What a nanobody meets on a Rhizobium tetratricopeptide repeat protein

What can a binder do with a tryptophan that stands on a helix, with acidic residues not far away? That tryptophan belongs to a tetratricopeptide repeat protein from Rhizobium, the target here, and the binder facing it is a nanobody. Nobody has measured binding: the structures and the effects described below all come from a structure prediction model.

Target sequence: MPEPRRKWDAAIWLHASIGDAQREDGDLIGALESFQQAAASSDGYANSFVQLGIGTCLYDLGRQEESTDPLLRAYMGEGEEIFEESNPEYLDHLRERKLIG
Starting nanobody: QVQLVESGGGLVQAGDSLRLSCAASGRTGSLRSVAWFRQAPGKEREFVAAILWRRGRTYYADSVRGRFTISKDNAKNTVNLRMNSLKSEDTAIYYCAARGGLFTIFTDEEGFYRYWGQGTQVTVSS

Predicted starting complex, target first:
């Protein structure tokens, strides 16, 4: 099953959509800030896609140690498939640290 | 940076099949998914189908599942929508859209699609 159609809290959706667009434009610092705002909104911290946004931005910014927890949270919430279409280095990072299989 | 051109629309009878094509050009290496949306007269634009650019996983709206098939021709950088068993309620302008965003959950959310074609009309008569 692809990702289920669901309604995110409006604040999470707004900040995550801005972050996704900023990341698409190459503005990783702005994207990270937007995803962190999403994580701070309602139950956004528990949202695996918000965590993926934080983790991938941190990783790409060269802050790989900091990226570990958000990438792992994304994996624990949605499994390997949340990383589909993404840079394979993100999963490799978790595997190298022996946090996943 | 990405241009999308739809083709294949037309007038057909209920029960017929039709194939739409979406040709992508420009910086297509950054794409994550391509989707079809449609807008019937007097209605909001709605998601039809999407395909992930690299892996090819597909998604369908419930109203078209089993009747429509989305596929990608990597050699031609085109995405096709084969529409079988067409009904009058399938009448709409069909838009191809593409996005480079990270999240696969947004494959059915038009607000996350940055690149859009001009649309192709599909009319299904009884």
């Amino acid at each position: 099953m692809p990702e289920p159609r669901r309604k995110w809290d409006a604040a999470i959706w707004l900040h995550a959509s801005i972050g996704d667009a900023q990341r698409e434009d190459g503005d990783l610092i702005g994207a990270l800030e937007s995803f962190q705002q999403a994580a701070a909104s309602s139950d956004g911290y528990a949202n695996s896609f918000v965590q993926l946004g934080i983790g991938t931005c941190l990783y790409d910014l060269g802050r790989q140690e900091e990226s570990t927890d958000p990438l792992l949270r994304a994996y624990m919430g949605e499994g390997e498939e949340i990383f589909e279409e993404s840079n394979p280095e993100y999963l490799d990072h978790l595997r190298e640290r022996k946090l996943i299989g | 940076q990405v241009q999308l051109v739809e083709s294949g629309g037309g007038l057909v009878q209920a029960g017929d099949s039709l194939r739409l094509s979406c040709a992508a050009s420009g910086r297509t290496g950054s794409l994550r998914s391509v989707a079809w949306f449609r807008q019937a007269p007097g209605k909001e634009r709605e998601f039809v189908a999407a395909i992930l650019w690299r892996r090819g996983r597909t998604y369908y709206a419930d109203s078209v599942r089993g009747r429509f098939t989305i596929s990608k021709d990597n050699a031609k950088n085109t995405v096709n929508l084969r529409m079988n068993s067409l009904k009058s309620e399938d009448t709409a302008i069909y838009y191809c859209a593409a996005r480079g965003g990270l999240f696969t959950i947004f494959t059915d959310e038009e607000g996350f699609y940055r690149y859009w074609g001009q649309g192709t009309q599909v009319t299904v008569s009884s």

Residues are counted straight along each chain, not by an antibody scheme. The tryptophan is the target's Trp13. In the starting model, the nanobody's CDR3 lays Phe112 on it and sends Phe103 towards the target's Phe35 and Phe49, while CDR1 and CDR2 face the acidic stretch Glu81, Glu84 and Glu85. Each variant below changes the parent, meaning the best design so far.

1. Does the tyrosine at position 59, in CDR2, need its ring? Take Y59V. The variant and the parent are level in silico, so the parent stays. Tyr59 lies against the target's Pro2, and Val59 keeps no lasting contact with the target. The smaller side chain probably cannot reach as far, and the prediction suggests that this one contact counts for little.

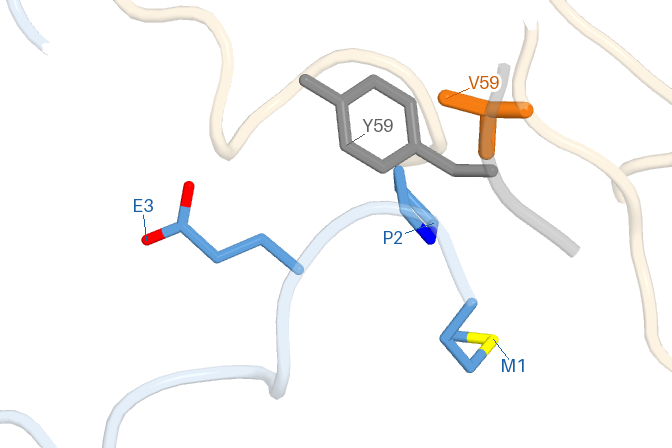
Y59V, with the old side chain in gray, the new one in orange and the target's Met1, Pro2 and Glu3 in blue. In every panel, a dashed line is a polar contact in that particular model; some don't hold up in repeat predictions, and the text doesn't count them.

2. Glutamates lie near position 104 in CDR3, so would a positive charge help there? The replacement is T104K, and it underperforms the parent in silico. Thr104 only grazes the target's Phe49 and Glu84. Lys104 is not placed with any confidence, so the hoped-for charge pairing never shows. A long, flexible side chain may simply fail to settle here.

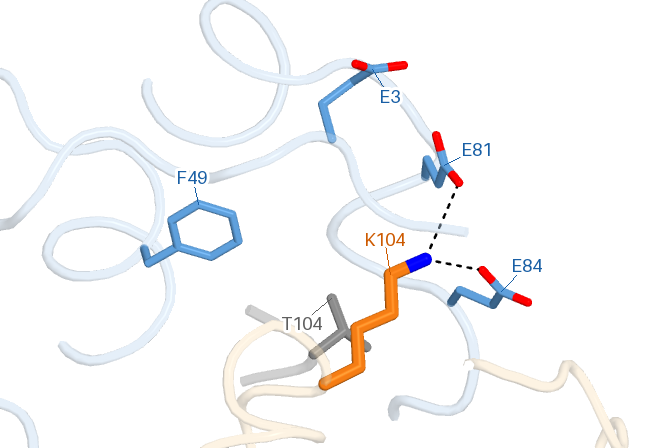
T104K beside the target's Glu3, Phe49, Glu81 and Glu84.

3. What happens when a CDR3 residue that touches nothing loses its side chain? In D108G, the aspartate at 108 becomes glycine. This variant is superior by the score and becomes the parent. Gly108 itself merely brushes the target's Met1. Nearby, the binder's Phe106 leaves the target's Trp8 and rests on Pro4 and Asp20. Glycine is more flexible than aspartate, which may let the loop resettle, though the contacts do not prove it.

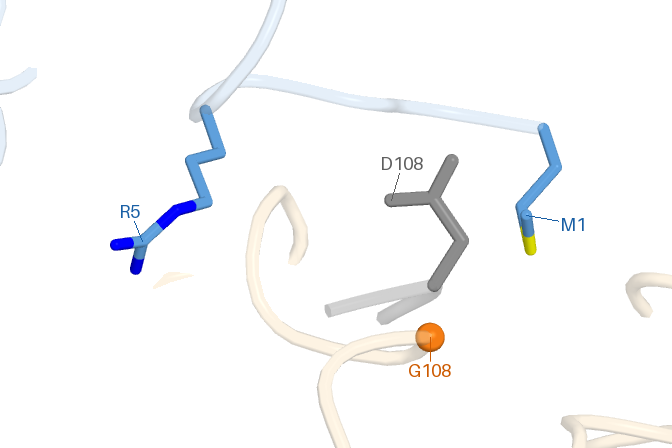
D108G near the target's Met1 and Arg5.

4. Arginine and lysine are both positive, so can one stand in for the other at position 114, late in CDR3? With R114K, predicted affinity is essentially unchanged, and the parent stays. Arg114 pairs with the target's Glu24 and Asp25, and its side chain bonds to the backbone of Ala21. Lys114 keeps the packing on Glu24 and the salt bridge to Asp25 but loses the rest. The retained positive charge is the likely reason it holds level.

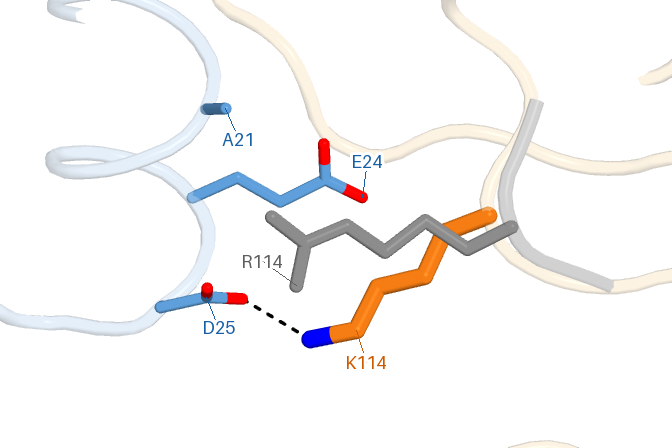
R114K facing the target's Ala21, Glu24 and Asp25.

5. Could a large aromatic ring replace the arginine of CDR1? The variant is R32W, a far poorer predicted binder than the parent. Arg32 lies along the target's Glu85, and its side chain hydrogen-bonds to that residue's backbone. Trp32 has no confident position in the model. Tryptophan carries no positive charge to offer an acidic neighbor, which is a reasonable inference for the large drop.

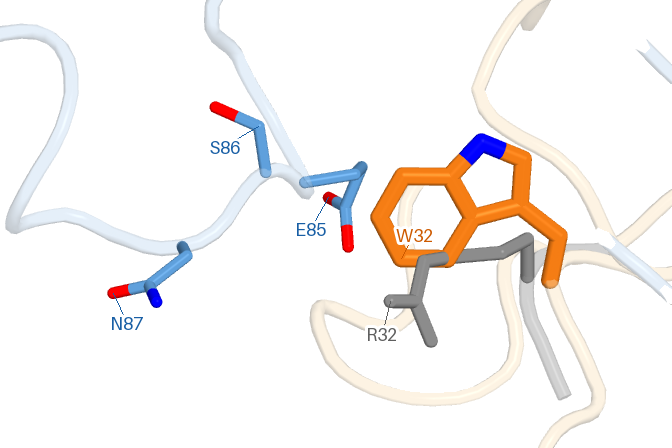
R32W next to the target's Glu85, Ser86 and Asn87.

6. Back at position 114, what if the positive charge goes and a ring arrives? That is R114Y, and by the score it is greatly inferior to the parent. The salt bridges to the target's Glu24 and Asp25 disappear, as does the bond to the backbone of Ala21, and the model cannot place Tyr114 reliably. Set beside the lysine variant, this suggests that charge matters more here than bulk.

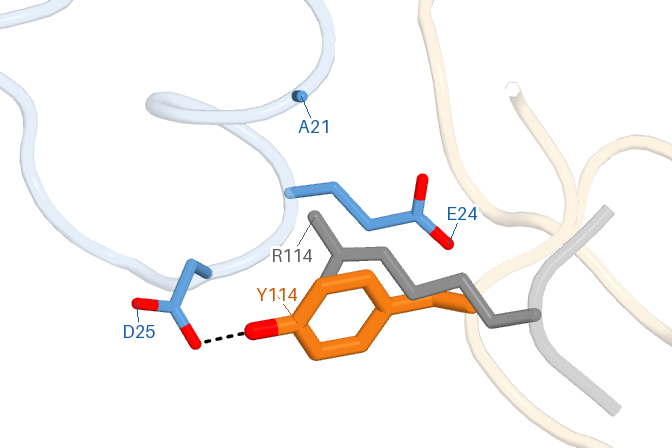
R114Y at the target's Ala21, Glu24 and Asp25.

7. Phe103, in CDR3, rests on the target's Asp20, Phe35, Phe49, Leu52 and Gly53. Can a small polar residue take its place? F103N neither gains nor loses predicted affinity to speak of, and the parent stays. Asn103 gives up most of that packing, keeping only Phe49. In return its side chain bonds to the backbone of Phe49, and its own backbone bonds to Asp20. These polar contacts may offset the lost greasy ones.

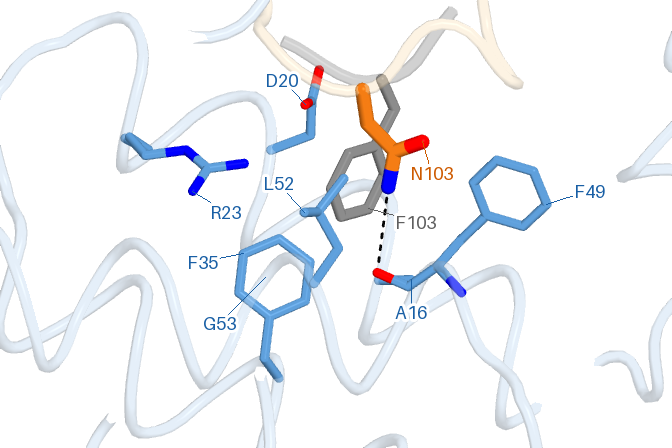
F103N among the target's Ala16, Asp20, Arg23, Phe35, Phe49, Leu52 and Gly53.

8. And if position 103 stays greasy but gives up its ring? F103L outperforms the parent in silico, so leucine is carried forward. Leu103 still packs on the target's Asp20, Phe35 and Phe49, and its backbone now bonds to Asp20. The binder's Phe106 swaps Pro4 for Ala16. A compact greasy side chain that keeps the main packing while gaining a backbone bond is a plausible explanation.

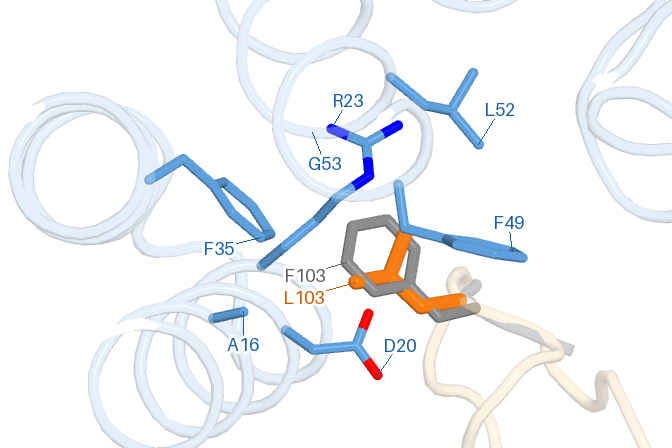
F103L among the target's Ala16, Asp20, Arg23, Phe35, Phe49, Leu52 and Gly53.

9. If leucine is accepted at 103, is valine, also greasy but shorter, close enough? L103V is a far poorer predicted binder than the parent. Val103 still packs on the target's Phe35 and Phe49, adds Trp8 and keeps the backbone bond to Asp20. The losses lie elsewhere: the binder's Leu52 leaves Glu84, Ile105 leaves Trp8 and Phe106 leaves Trp13. Valine's smaller size may disturb the neighbors, but its own contacts do not account for so large a fall.

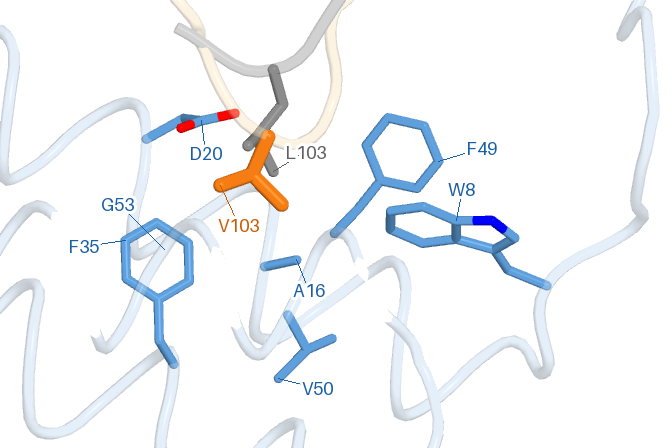
L103V near the target's Trp8, Ala16, Asp20, Phe35, Phe49, Val50 and Gly53.

10. How much can one hydroxyl group matter? F112Y adds just that to the CDR3 phenylalanine lying on the target's Trp13 and Ser17. The variant falls far below the parent in silico. Tyr112 loses both contacts and only skims Asp20. The binder's Phe106 also leaves Asp20, and Arg114 loses its bond to the backbone of Ala21. The added polar group probably suits this greasy contact badly.

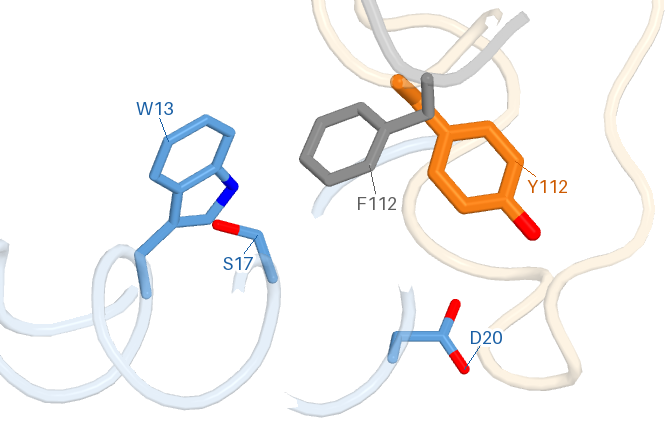
F112Y beside the target's Trp13, Ser17 and Asp20.

11. Leu102 of CDR3 packs on the target's Arg23, Leu52, Thr56 and Ser86. Would a larger side chain, able to form hydrogen bonds, do more? L102Y is inferior to the parent by the score. Tyr102 does gain a hydrogen bond to Asn87 and packing on Tyr90, but it leaves Leu52 and Thr56. The binder's Arg54 also loses its bond to the backbone of Ser86. The bulkier ring may fit this spot less well.

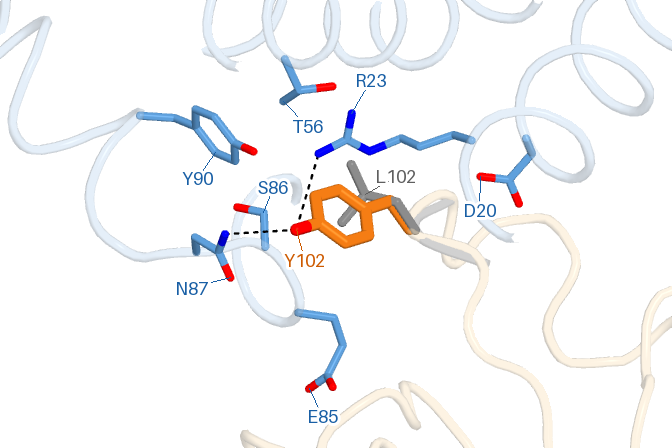
L102Y near the target's Asp20, Arg23, Thr56, Glu85, Ser86, Asn87 and Tyr90.

12. Position 107, in CDR3, has no lasting contact with the target. Is it therefore free to change? With T107H, predicted affinity is lower than the parent's. His107 makes no steady contact either, and no other contact is seen to change. The contacts leave this result unexplained, and it is a reminder that an idle residue is not always a free one.

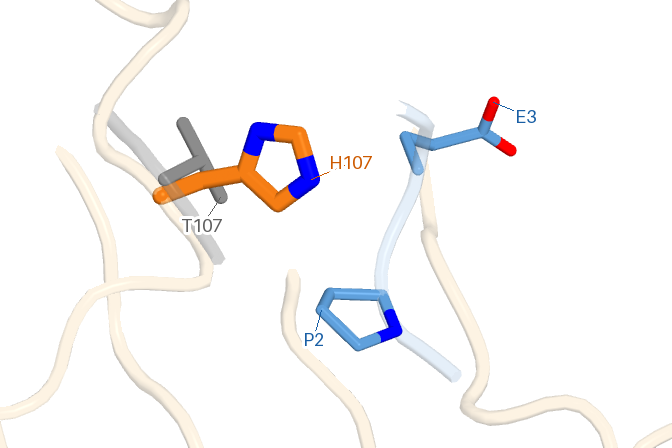
T107H near the target's Pro2 and Glu3.

13. What is left if Leu102 is stripped to a bare backbone? L102G is greatly inferior by the score. The whole pose shifts. Gly102 holds nothing steadily, not even the backbone bond to the target's Asp20. Arg32 of the binder lets go of Glu85 and the binder's Leu52 leaves Glu84, while Arg55 picks up Glu85 and Leu103 reaches Arg23 and Thr56. Losing a greasy side chain most likely removes an anchor.

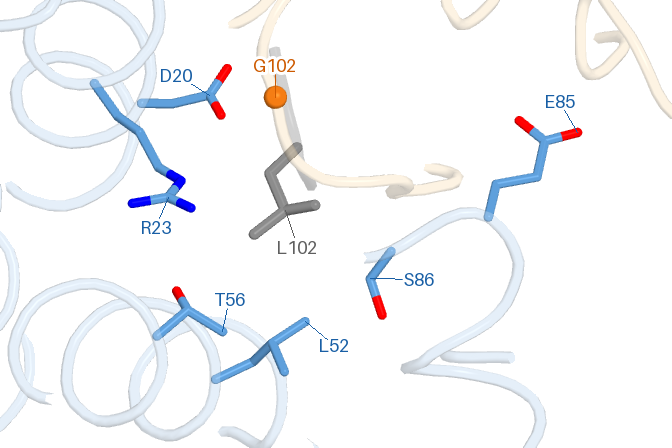
L102G near the target's Asp20, Arg23, Leu52, Thr56, Glu85 and Ser86.

14. The binder's own Leu52, in CDR2, packs on two glutamates, Glu84 and Glu85. Surely a positive charge belongs there? L52R is a far poorer predicted binder than the parent. Arg52 keeps the packing and does form a salt bridge with Glu84, yet the pose shifts. Arg54 loses Asn87, Gly101 loses its backbone bond to Glu24, and Phe106 leaves Trp13, although Tyr115 gains a bond to Glu24. The larger, charged side chain may push the loop out of its place.

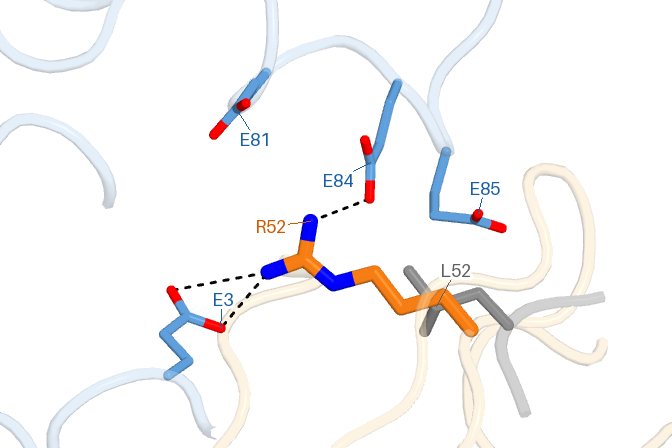
L52R facing the target's Glu3, Glu81, Glu84 and Glu85.

15. Can the same position take a residue as greasy as leucine but branched differently? L52I underperforms the parent in silico, though less severely than the arginine variant. Ile52 packs on the target's Glu85 but no longer on Glu84. Arg99 gains a salt bridge with Glu85, while Arg54 loses its contacts with Glu85 and Asn87. Shape, and not greasiness alone, seems to matter.

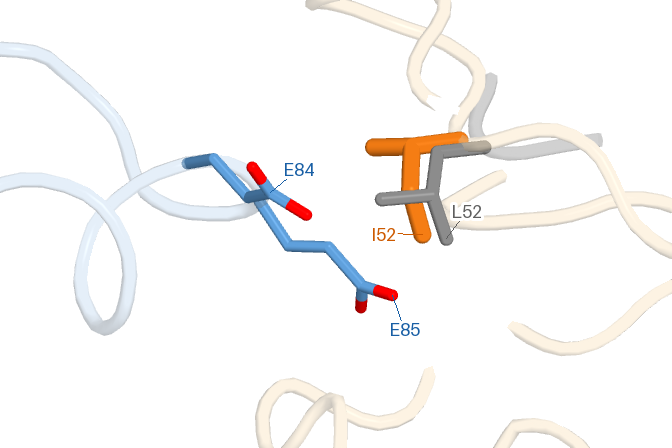
L52I beside the target's Glu84 and Glu85.

16. Can a small polar residue do the work of Arg114? With R114N, predicted affinity is far lower than the parent's. Asn114 has no dependable position, and the contacts with the target's Ala21, Glu24 and Asp25 are gone. Asparagine is polar but uncharged, so this result agrees with the lysine and tyrosine variants: the positive charge appears to be what counts.

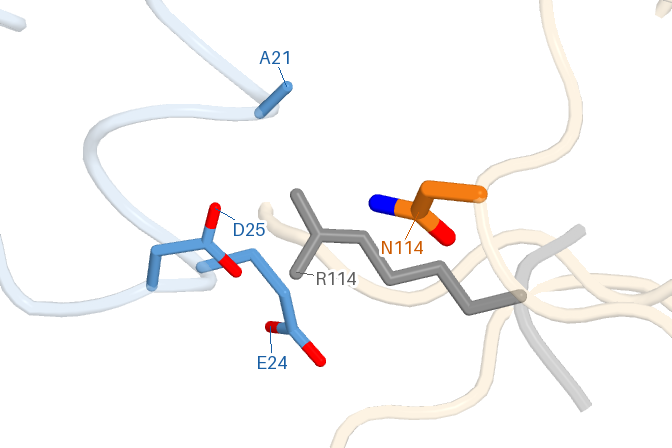
R114N at the target's Ala21, Glu24 and Asp25.

17. Does Arg54 of CDR2, rich in hydrogen bonds, tolerate lysine? R54K ranks level with the parent, which stays. Lys54 keeps its backbone bond to the target's Glu85 and its packing there, but loses the side-chain bonds to Asn87 and to the backbone of Ser86. Elsewhere Ile105 gains Pro2, and Phe106 gains Pro4 and Trp8. The shared positive charge beside Glu85 may help to keep the two even.

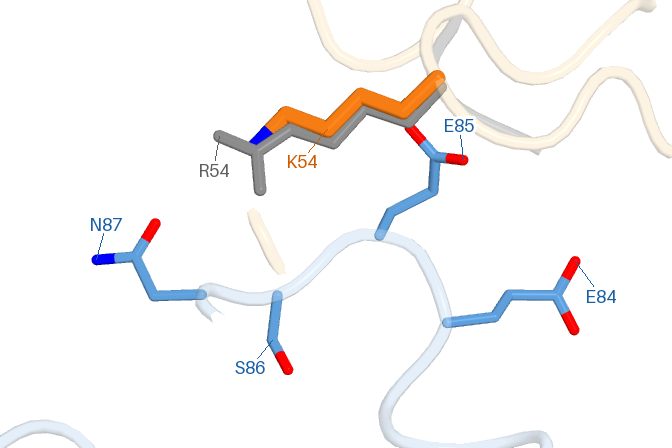
R54K near the target's Glu84, Glu85, Ser86 and Asn87.

18. Ile105, in CDR3, sits on the target's Trp8 and Phe49. Would a much larger aromatic side chain hold on better? I105W falls far short of the parent by the score. Yet Trp105 touches more, not less: it keeps both residues and adds Glu3, Trp13 and Asn47. The contacts do not explain the drop. One cautious inference is that so large a side chain is costly to fit in.

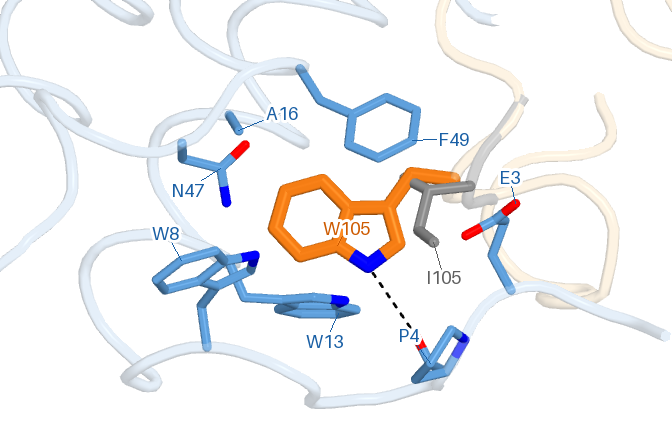
I105W among the target's Glu3, Pro4, Trp8, Trp13, Ala16, Asn47 and Phe49.

19. Arg55, in CDR2, packs on the target's Glu84, and its backbone bonds to Glu85. Is a short, uncharged side chain enough here? R55S is a better predicted binder than the parent and replaces it. Ser55 keeps the packing and the backbone bond, and its side chain adds hydrogen bonds to both Glu84 and Glu85. A small polar group close to two acids seems to suffice without a charge.

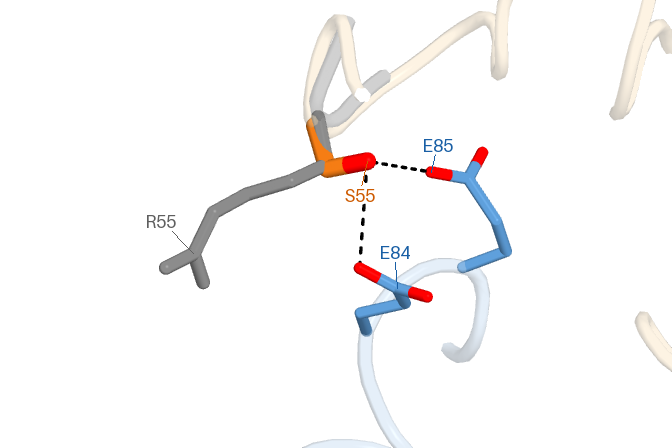
R55S with the target's Glu84 and Glu85.

So which design leads overall? It is the one carrying D108G, F103L and R55S together, and it far outperforms the starting nanobody in silico. The model is only moderately confident of its interface.

Final nanobody: QVQLVESGGGLVQAGDSLRLSCAASGRTGSLRSVAWFRQAPGKEREFVAAILWRSGRTYYADSVRGRFTISKDNAKNTVNLRMNSLKSEDTAIYYCAARGGLLTIFTGEEGFYRYWGQGTQVTVSS

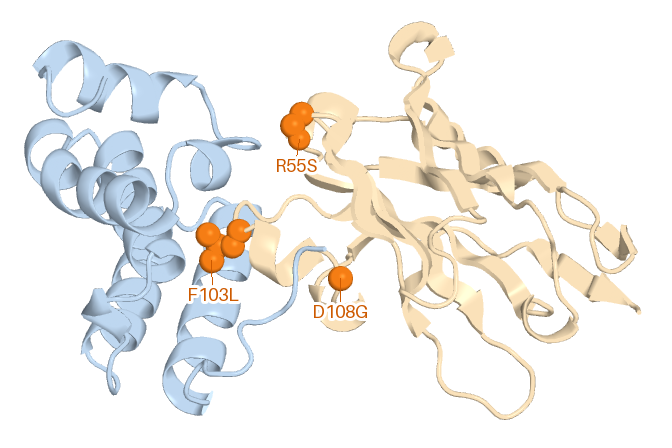
The whole final complex, with the target in pale blue, the binder in pale orange and the side chains that differ from the start as orange spheres.

What, then, does this target want from a binder? The predictions favor a positive charge at position 114, facing Glu24 and Asp25: arginine and lysine rank alike, while tyrosine and asparagine fall far behind. They favor arginine at 32 over tryptophan, and either arginine or lysine at 54, close to Glu85. More charge is not always better, though. Serine is preferred to arginine at 55, leucine to arginine at 52, and threonine to lysine at 104.

The greasy positions ask for a particular shape. Leucine is favored at 52 and 102 over every replacement tried. At 103 it ranks above phenylalanine and far above valine, while asparagine merely matches phenylalanine. Phenylalanine at 112 should keep its plain ring against Trp13, and isoleucine at 105 should not grow into tryptophan, even though tryptophan touches more of the target.

Some positions teach caution. Valine does as well as tyrosine at 59, so that spot looks tolerant. Glycine is favored over aspartate at 108 and threonine over histidine at 107, yet the contacts barely explain either preference. Whether any of these designs truly binds remains unknown.